The starting design is a 78-residue minibinder that lays two helices against its target, dihydrofolate reductase from Lachnospiraceae. All the structures and binding outcomes described here come from computer models of the complex, and none has been measured.

Target sequence: MILIAAVDSAWAIGKGGRLLVKIPRDQKLFLEETLGKTVIMGRKTFLDLPGQQPLYGRRNIVLSRSPEFAPKGVTVCHSIGEVLREVRELPRDEVFVCGGESIYRDFLPYADSAEITKIDYLYDGDRFFPNLDRDSEWELTRESEEETYFDLPFSFCRYERKSGGMRIE

Starting binder sequence: QLRKFNEKEKKEAEEISEELAEEARELLENADEDNAQETLQYLRIYLMYFEEFQERDPEFKPYYEKMSQKIEDFIDSQ

This is the structural model for those sequences.
Amino acid sequence: MILIAAVDSAWAIGKGGRLLVKIPRDQKLFLEETLGKTVIMGRKTFLDLPGQQPLYGRRNIVLSRSPEFAPKGVTVCHSIGEVLREVRELPRDEVFVCGGESIYRDFLPYADSAEITKIDYLYDGDRFFPNLDRDSEWELTRESEEETYFDLPFSFCRYERKSGGMRIE
Amino acid sequence: QLRKFNEKEKKEAEEISEELAEEARELLENADEDNAQETLQYLRIYLMYFEEFQERDPEFKPYYEKMSQKIEDFIDSQ
């Protein structure tokens, strides 16, 4: 299980339910990494997708407590346990957690790695990814060369959980 | 409401637009039955940026219109 996110200098992921910035290279990487695979997201993140449609070419799993939430083309789960059972037999490197804040927090114990786009800027964000640089269970294992978008510096980082993600039996 | 480009940003947006248009050309040249849907997903990402750029400066409208037409033509050819 892989967490995937873009964060600012304070590990912020969004403001007012929206991404802080959209970077073409990051959007392209997200597509390349997830196409043909499984994505897990919260209801709010799903409702922010273009046209409120599932991500094309991926198995979309949406975690929602609402029994009435049943969009077409989506597997709806009502608990973390349901999600974990749904993906139990899938290759762990083909399952991606895409946010938002509560979803990243809830799935962090089960993740093996995190693909983090680090944006070298401080936004006024109100939603956060758990700061892996301050988590002794996680280590930075790969960092790309720095790139820019409108003078906004960013890099692609991989973090790995030292003990691996928790398994369900 | 998106803020208009300053002169530096406008030049960078032109460079990005040319790069994305060239990437789209290469994707379309290498497209086949096996990768057609993946190709379409990349083109839709590029269209999203051209849509934002033209909202910030109408001079970018040709990039948006050309990409929109390429997407329509590609869909019709499938």
């Amino acid at each position: 299980m892989i967490l995937i996110a873009a964060v600012d200098s304070a590990w912020a992921i969004g403001k007012g339910g929206r991404l802080l910035v959209k970077i073409p290279r990051d959007q392209k990487l997200f597509l390349e990494e997830t196409l043909g695979k499984t994505v897990i997201m919260g209801r709010k993140t799903f409702l922010d997708l273009p046209g409120q449609q599932p991500l094309y070419g991926r198995r979309n799993i949406v975690l929602s407590r609402s029994p009435e939430f049943a969009p077409k083309g989506v597997t709806v789960c009502h608990s973390i346990g349901e999600v974990l059972r749904e993906v139990r037999e899938l290759p762990r490197d083909e399952v991606f957690v895409c946010g938002g804040e509560s979803i990243y927090r809830d799935f962090l114990p089960y993740a093996d790695s995190a693909e983090i786009t680090k944006i070298d800027y401080l936004y006024d964000g109100d939603r956060f990814f758990p700061n892996l640089d301050r988590d002794s269970e996680w280590e930075l294992t790969r960092e790309s060369e720095e790139e820019t978008y409108f003078d906004l510096p960013f890099s692609f980082c991989r973090y790995e959980r030292k003990s691996g993600g928790m398994r369900i039996e | 409401q998106l803020r208009k480009f300053n002169e530096k940003e406008k030049k960078e947006a032109e460079e990005i637009s040319e790069e994305l248009a060239e990437e789209a050309r290469e994707l379309l040249e290498n497209a086949d039955e096996d990768n057609a849907q993946e190709t379409l997903q990349y083109l839709r990402i590029y269209l999203m940026y051209f849509e934002e750029f033209q909202e910030r400066d109408p001079e970018f409208k040709p990039y948006y219109e050309k990409m929109s037409q390429k997407i329509e033509d590609f869909i019709d050819s499938q």

The binder's Phe5, Glu9, Glu12, Ala13, Ile16 and Phe53 gather around Phe150, on a target loop. Along the binder's second helix, Tyr42, Ile45, Met48 and Tyr49 cover target residues between Lys22 and Glu32, while Gln37, Glu38 and Gln41 reach toward the target's Leu35 and Tyr56. Salt bridges join binder Lys8 to target Asp151 and binder Glu23 to target Lys28. Each candidate is compared with the parent sequence, meaning the best design so far.

In simulations of the complex, the Y42A candidate is predicted to bind far less favorably than the parent sequence. The binder's Tyr42 lies across the target's Lys28, Leu31 and Glu32 and hydrogen-bonds to Glu32. With alanine there, the binder cannot be placed reliably, which suggests that the ring's broad cover of this target helix matters. The mutation is dropped.

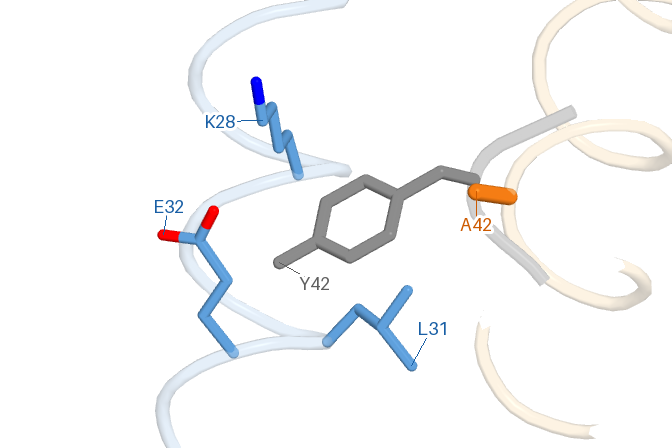
Y42A beside the target's Lys28, Leu31 and Glu32, with the old side chain gray, the new one orange and target residues blue. Each close-up shows one of several predicted models, with close polar atoms joined by dashes; the text goes by what most predictions agree on, which may be fewer bonds.

Binding is computed for F5M+E9F, which hurts it badly. The binder's Phe5 and Glu9 both rest against the target's Phe150, and the candidate has no dependable binding position. Losing one ring or crowding in another could be responsible, but the pair does not tell us which. Neither is kept.

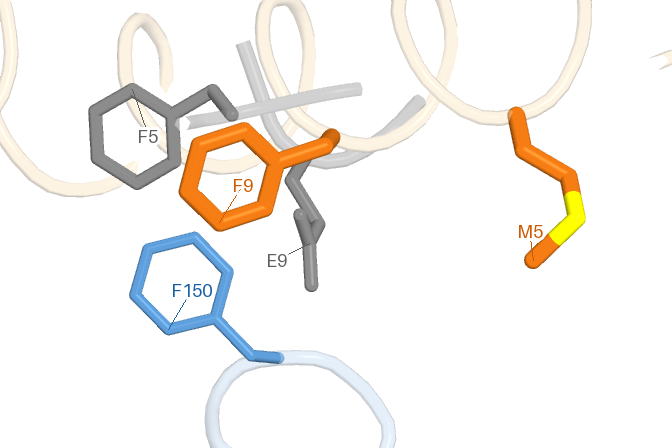
F5M+E9F laid onto the earlier design's pose, with the target's Phe150.

E14R probably improves binding, according to the models. Position 14, in the binder's first helix, has no lasting target contact as either residue, and the only contact change is that binder Tyr49 leaves target Ile23. The contacts do not explain the gain, though the charge reversal might act at a distance or within this glutamate-rich helix. E14R joins the parent sequence.

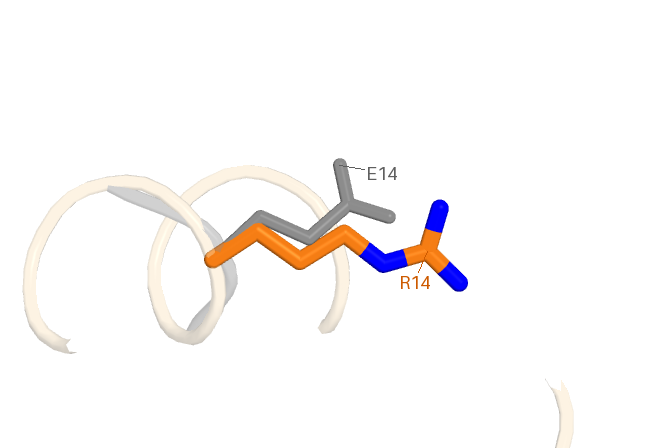
E14R, with no target residue near enough to be drawn.

Put simply, Q37E+I45Q is predicted to make this binder stick much less tightly. In the parent, binder Gln37 touches target Tyr56, and binder Ile45 sits against target Gln27 and Leu31. The candidate's placement is uncertain. A polar amide plausibly suits the leucine less well than isoleucine does, although the new charge at 37 may also contribute. Both are discarded.

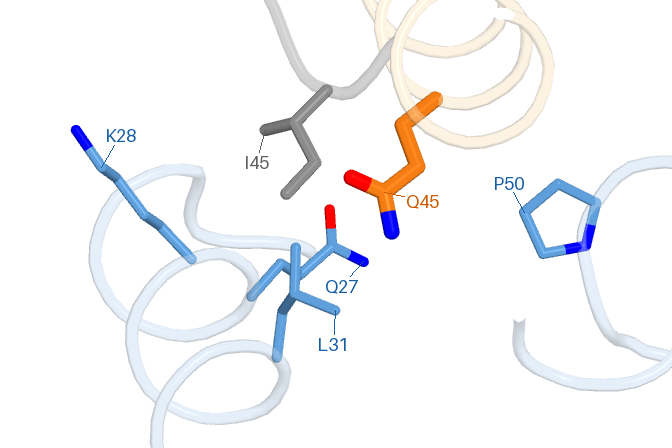
I45Q with the target's Gln27, Lys28, Leu31 and Pro50.

Note that L20W+Y49F is expected to strengthen the complex. The binder's Leu20 makes no steady target contact, whereas the larger Trp20 reaches the target's Pro24. Binder Tyr49 touches target Lys22 and Pro24 and hydrogen-bonds to the Lys22 backbone. Phe49 gives up that bond but adds the target's Ile23, Gln27 and Tyr149, and binder Met48 also gains Gln27. Fuller nonpolar cover around the proline likely helps, though the credit cannot be divided here. The parent sequence becomes E14R+L20W+Y49F.

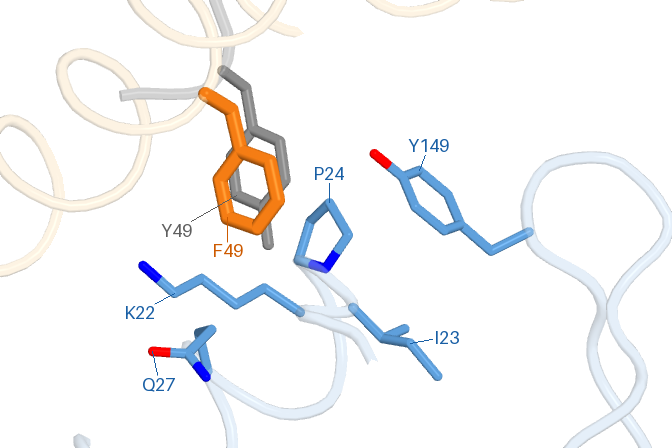
Y49F among the target's Lys22, Ile23, Pro24, Gln27 and Tyr149.

Here F53Y keeps predicted binding about steady. The binder's ring stays against the target's Phe150, and the added hydroxyl hydrogen-bonds to the target's Tyr149. That bond may only repay the cost of taking the hydroxyl out of water. The parent keeps Phe53.

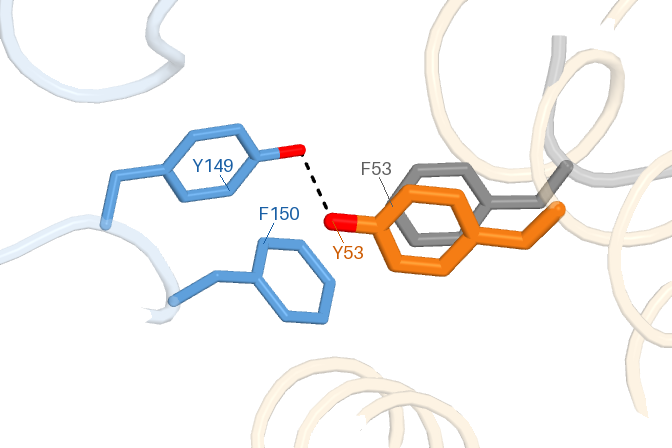
F53Y with the target's Tyr149 and Phe150.

The F5M+F49V candidate is predicted to bind much less favorably than the parent. Binder Met5 loses the hold that Phe5 has on target Phe150, and Val49 retains only target Pro24 from the broad patch under Phe49. The binder shifts, and its Met48 comes away from the target's Lys22 and Gln27. Removing rings from two parts of the interface probably accounts for the loss, and neither mutation is retained.

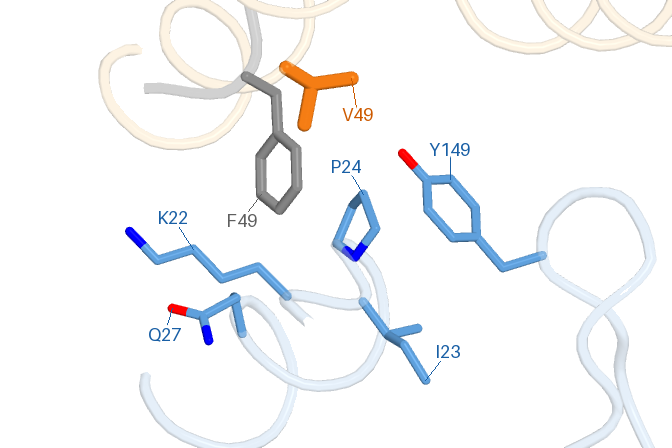
F49V with the target's Lys22, Ile23, Pro24, Gln27 and Tyr149.

Evaluated in the model, A13L+I45M hurts binding severely. The parent's Ala13 sits against target Phe150, and its Ile45 against target Gln27, Lys28 and Leu31. No trustworthy arrangement emerges for the candidate. Both replacements are hydrophobic, so shape is the likelier problem: leucine may be too bulky, or methionine may fit less snugly than branched isoleucine. The parent is unchanged.

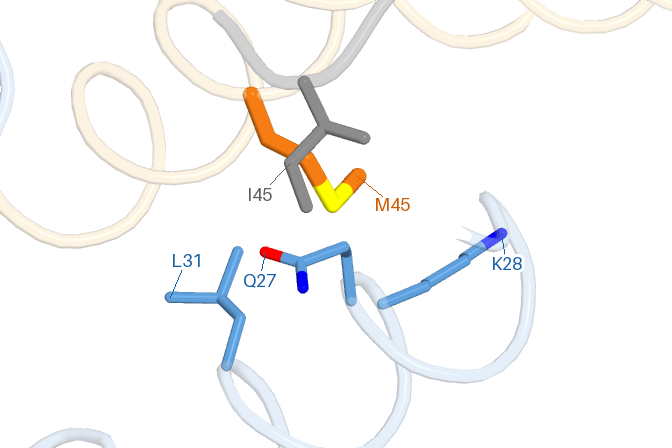
I45M with the target's Gln27, Lys28 and Leu31.

Y42F+I45T probably impairs binding a great deal, going by the prediction. Binder Phe42 still covers the target's Lys28, Leu31 and Glu32 but cannot hydrogen-bond to Glu32. The smaller, more polar Thr45 only grazes target Gln27 and Lys28 and loses Leu31. Thinner packing at 45 is a plausible cause, though the missing hydroxyl at 42 may share the blame. The pair is set aside.

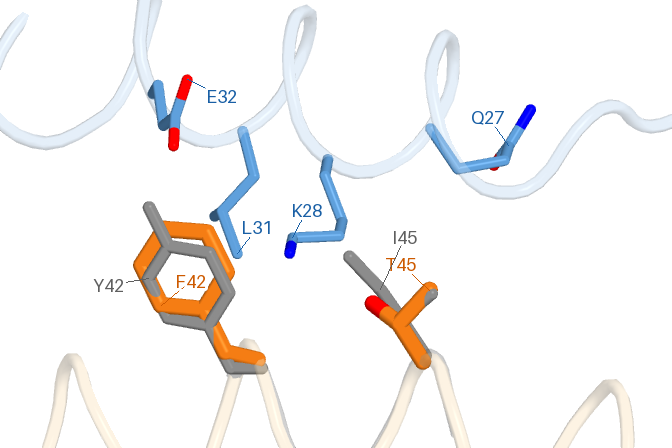
Y42F+I45T with the target's Gln27, Lys28, Leu31 and Glu32.

In plain terms, A13V+Q37R makes the modeled binder stick far less tightly. Binder Val13 still meets target Phe150, and Arg37 keeps the contact with target Tyr56 while adding a hydrogen bond to it. However, the binder's Phe53 loses Phe150. Extra bulk at 13 may disturb the cluster around that ring, but an effect of Arg37 cannot be excluded. Neither is adopted.

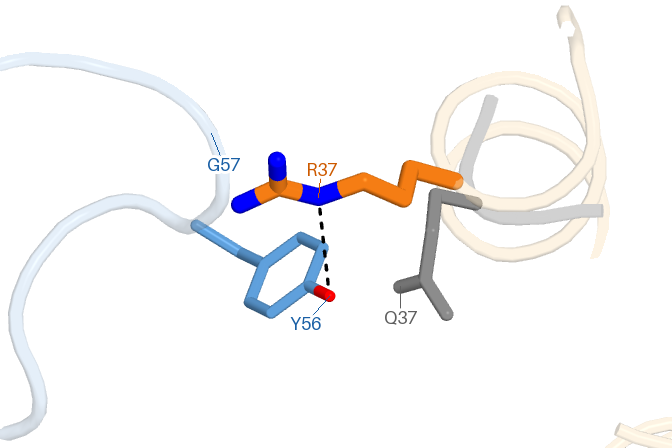
Q37R with the target's Tyr56 and Gly57.

E15R+Q54A is expected to strengthen the complex. Neither binder position touches the target consistently, before or after. Binder Glu12 even loses its hydrogen bond to the backbone of target Phe150, and binder Tyr42 draws away from target Glu32, so the contacts do not account for the gain. Overall charge or alanine's preference for helices might. Both mutations pass into the parent sequence, alongside E14R+L20W+Y49F.

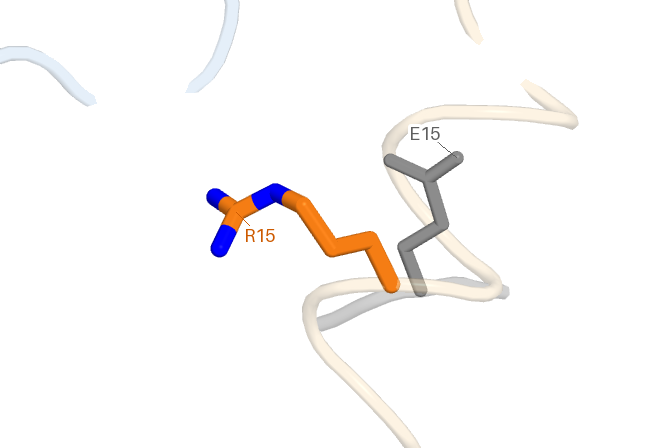
E15R, which has no target residue close enough to show.

Here F49Y+F53Y lowers predicted binding. Binder Tyr49 hydrogen-bonds to the backbone of target Lys22 but gives up Ile23, and binder Met48 loses target Gln27. Binder Tyr53 again touches target Phe150 and bonds to Tyr149. Since F53Y alone is about neutral in an earlier parent, the hydroxyl at 49 is the likelier culprit. Both phenylalanines stay.

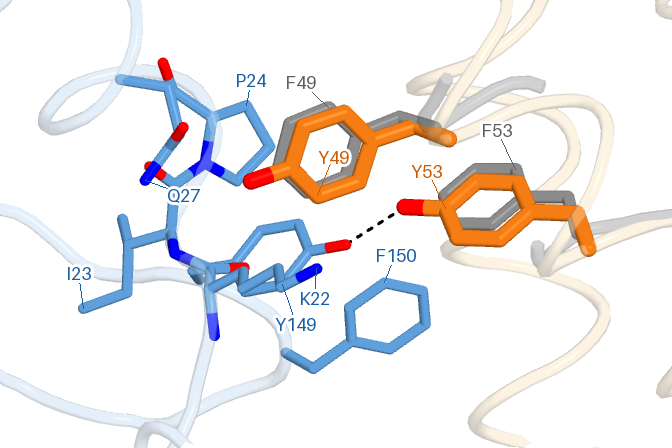
F49Y+F53Y with the target's Lys22, Ile23, Pro24, Gln27, Tyr149 and Phe150.

In the simulated complex, the Y42D candidate is predicted to bind less favorably than the parent. Binder Tyr42 covers target Lys28 and Leu31, while the short, charged Asp42 holds on to nothing. The binder's Glu38, Gln41 and Met48 find new contacts at the target's Tyr56 and Pro50, but several others go, including the salt bridge from binder Glu23 to target Lys28. As with alanine, the missing ring seems to be the cost, so Tyr42 remains.

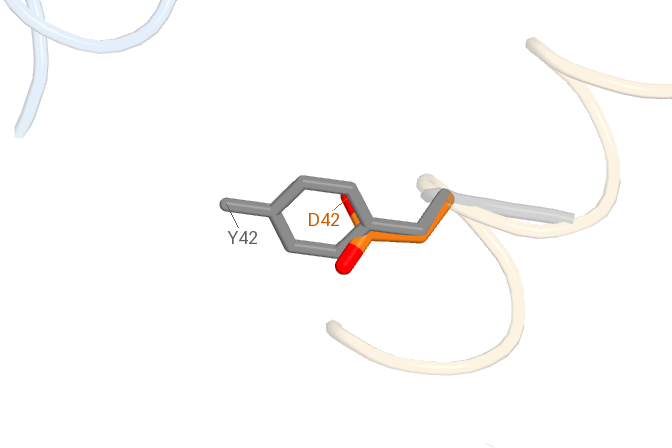
Y42D, with the old binder laid onto the new pose and no target residue near enough to draw.

Binding is modeled for E12H+E38R, which neither clearly helps nor hurts. Binder His12 touches target Phe150 as Glu12 does, and Arg38 touches target Leu35 as Glu38 does. Binder Tyr42 regains its contact and hydrogen bond with target Glu32, and binder Phe49 regains target Tyr149, without evident benefit. These contacts at 12 and 38 may depend little on charge. The parent stands.

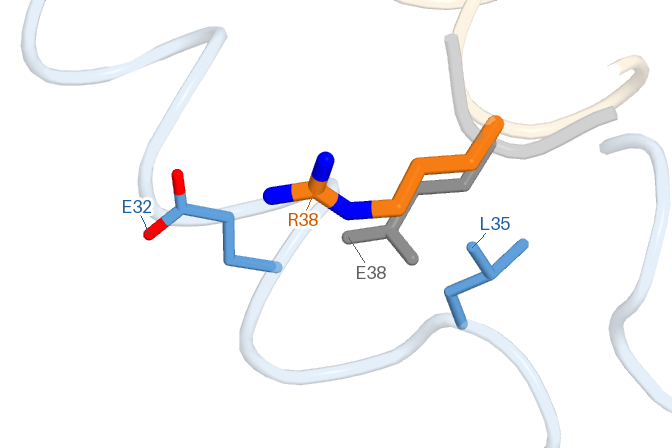
E38R with the target's Glu32 and Leu35.

By the computed result, E9N+F49A probably impairs binding. Binder Asn9 preserves the contact with target Phe150, but Ala49 reaches only target Pro24, leaving Lys22, Ile23 and Gln27. New contacts from binder Tyr42 to target Glu32 and binder Ile45 to Pro24 apparently do not make up for the ring. The loss is milder than with F5M+F49V, hinting that Phe5 matters too, though the parents differ. The candidate is rejected.

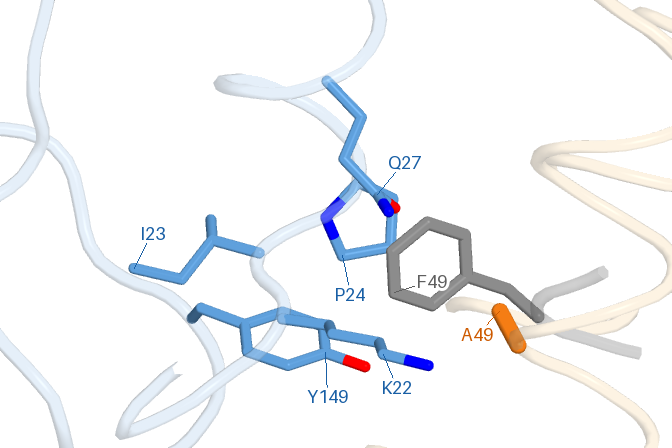
F49A with the target's Lys22, Ile23, Pro24, Gln27 and Tyr149.

Simply put, A13E+F49D is predicted to loosen the binder's grip greatly. In the parent, Ala13 meets target Phe150 and Phe49 covers the patch around target Pro24. The model finds no convincing position for the candidate. Each mutation brings a carboxylate to a largely nonpolar contact, where shedding water is likely to be costly. Neither goes forward.

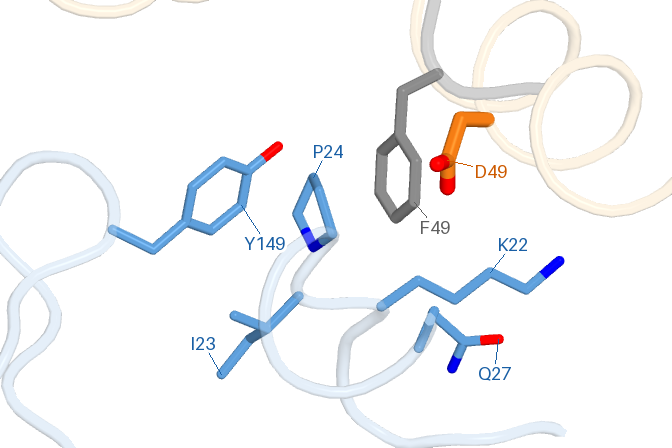
F49D with the target's Lys22, Ile23, Pro24, Gln27 and Tyr149.

Note that M48E is expected to leave the complex about as strong as before. Binder Met48 leans on the target's Lys22 and Gln27, whereas Glu48 forms a salt bridge with Lys22. The ion pair appears to be an even trade for the lost packing, and the parent keeps methionine.

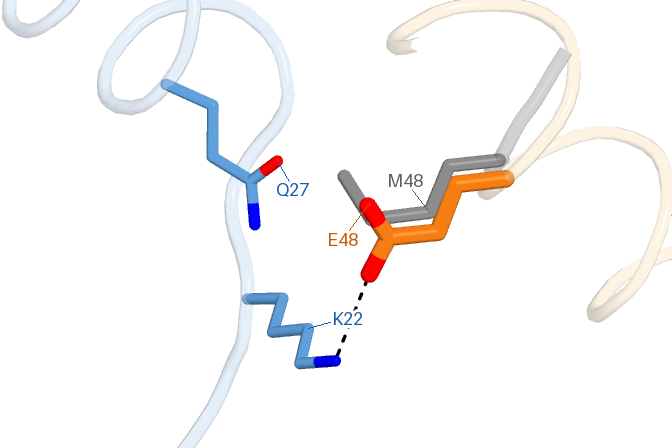
M48E with the target's Lys22 and Gln27.

Here Y46R+F53Q sharply lowers predicted binding. In the parent, binder Tyr46 lies against target Lys28 and hydrogen-bonds to it, while binder Phe53 touches target Phe150. The candidate's binding position cannot be pinned down. Arginine would put a positive charge beside the lysine, and glutamine removes a ring from the Phe150 cluster, so either could be at fault. Both are dropped.

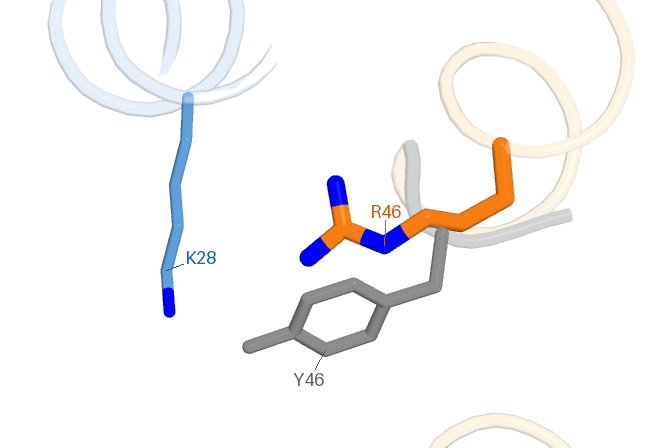
Y46R with the target's Lys28.

The best design overall is E14R+E15R+L20W+Y49F+Q54A. It is predicted to bind far better than the starting design, and its interface is modeled with confidence.

Final binder sequence: QLRKFNEKEKKEARRISEEWAEEARELLENADEDNAQETLQYLRIYLMFFEEFAERDPEFKPYYEKMSQKIEDFIDSQ

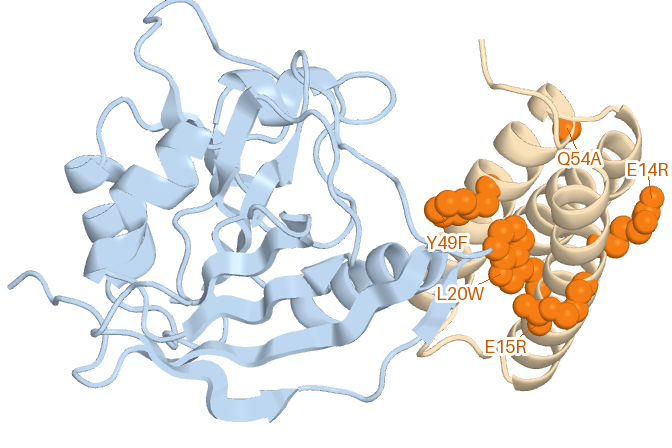
The final complex, with the target pale blue, the binder pale orange and the side chains that differ from the start shown as orange spheres.

For this target, the predictions favor close, largely nonpolar cover of three patches. Around the target's Phe150, they favor binder Phe5, a small Ala13 and an aromatic ring at 53, with Ile16 alongside. Over the target's Pro24 and its neighbors, they favor phenylalanine at binder position 49, accompanied by Trp20. Along the target helix bearing Lys28 and Leu31, they favor binder Tyr42, a branched, hydrophobic Ile45 and Tyr46. Much of this rests on paired mutations, with Tyr42 having the most direct support.

There is more freedom at binder positions 12, 38 and 48, where polar or charged replacements leave predicted binding about level. Away from the target, the models favor Arg14 and the pairing of Arg15 with Ala54, for reasons the contacts do not reveal. They argue against shrinking the rings at 42 and 49, enlarging Ala13, replacing Ile45 or putting charges on the nonpolar patches. They also give no reason to trade close packing for an extra hydrogen bond.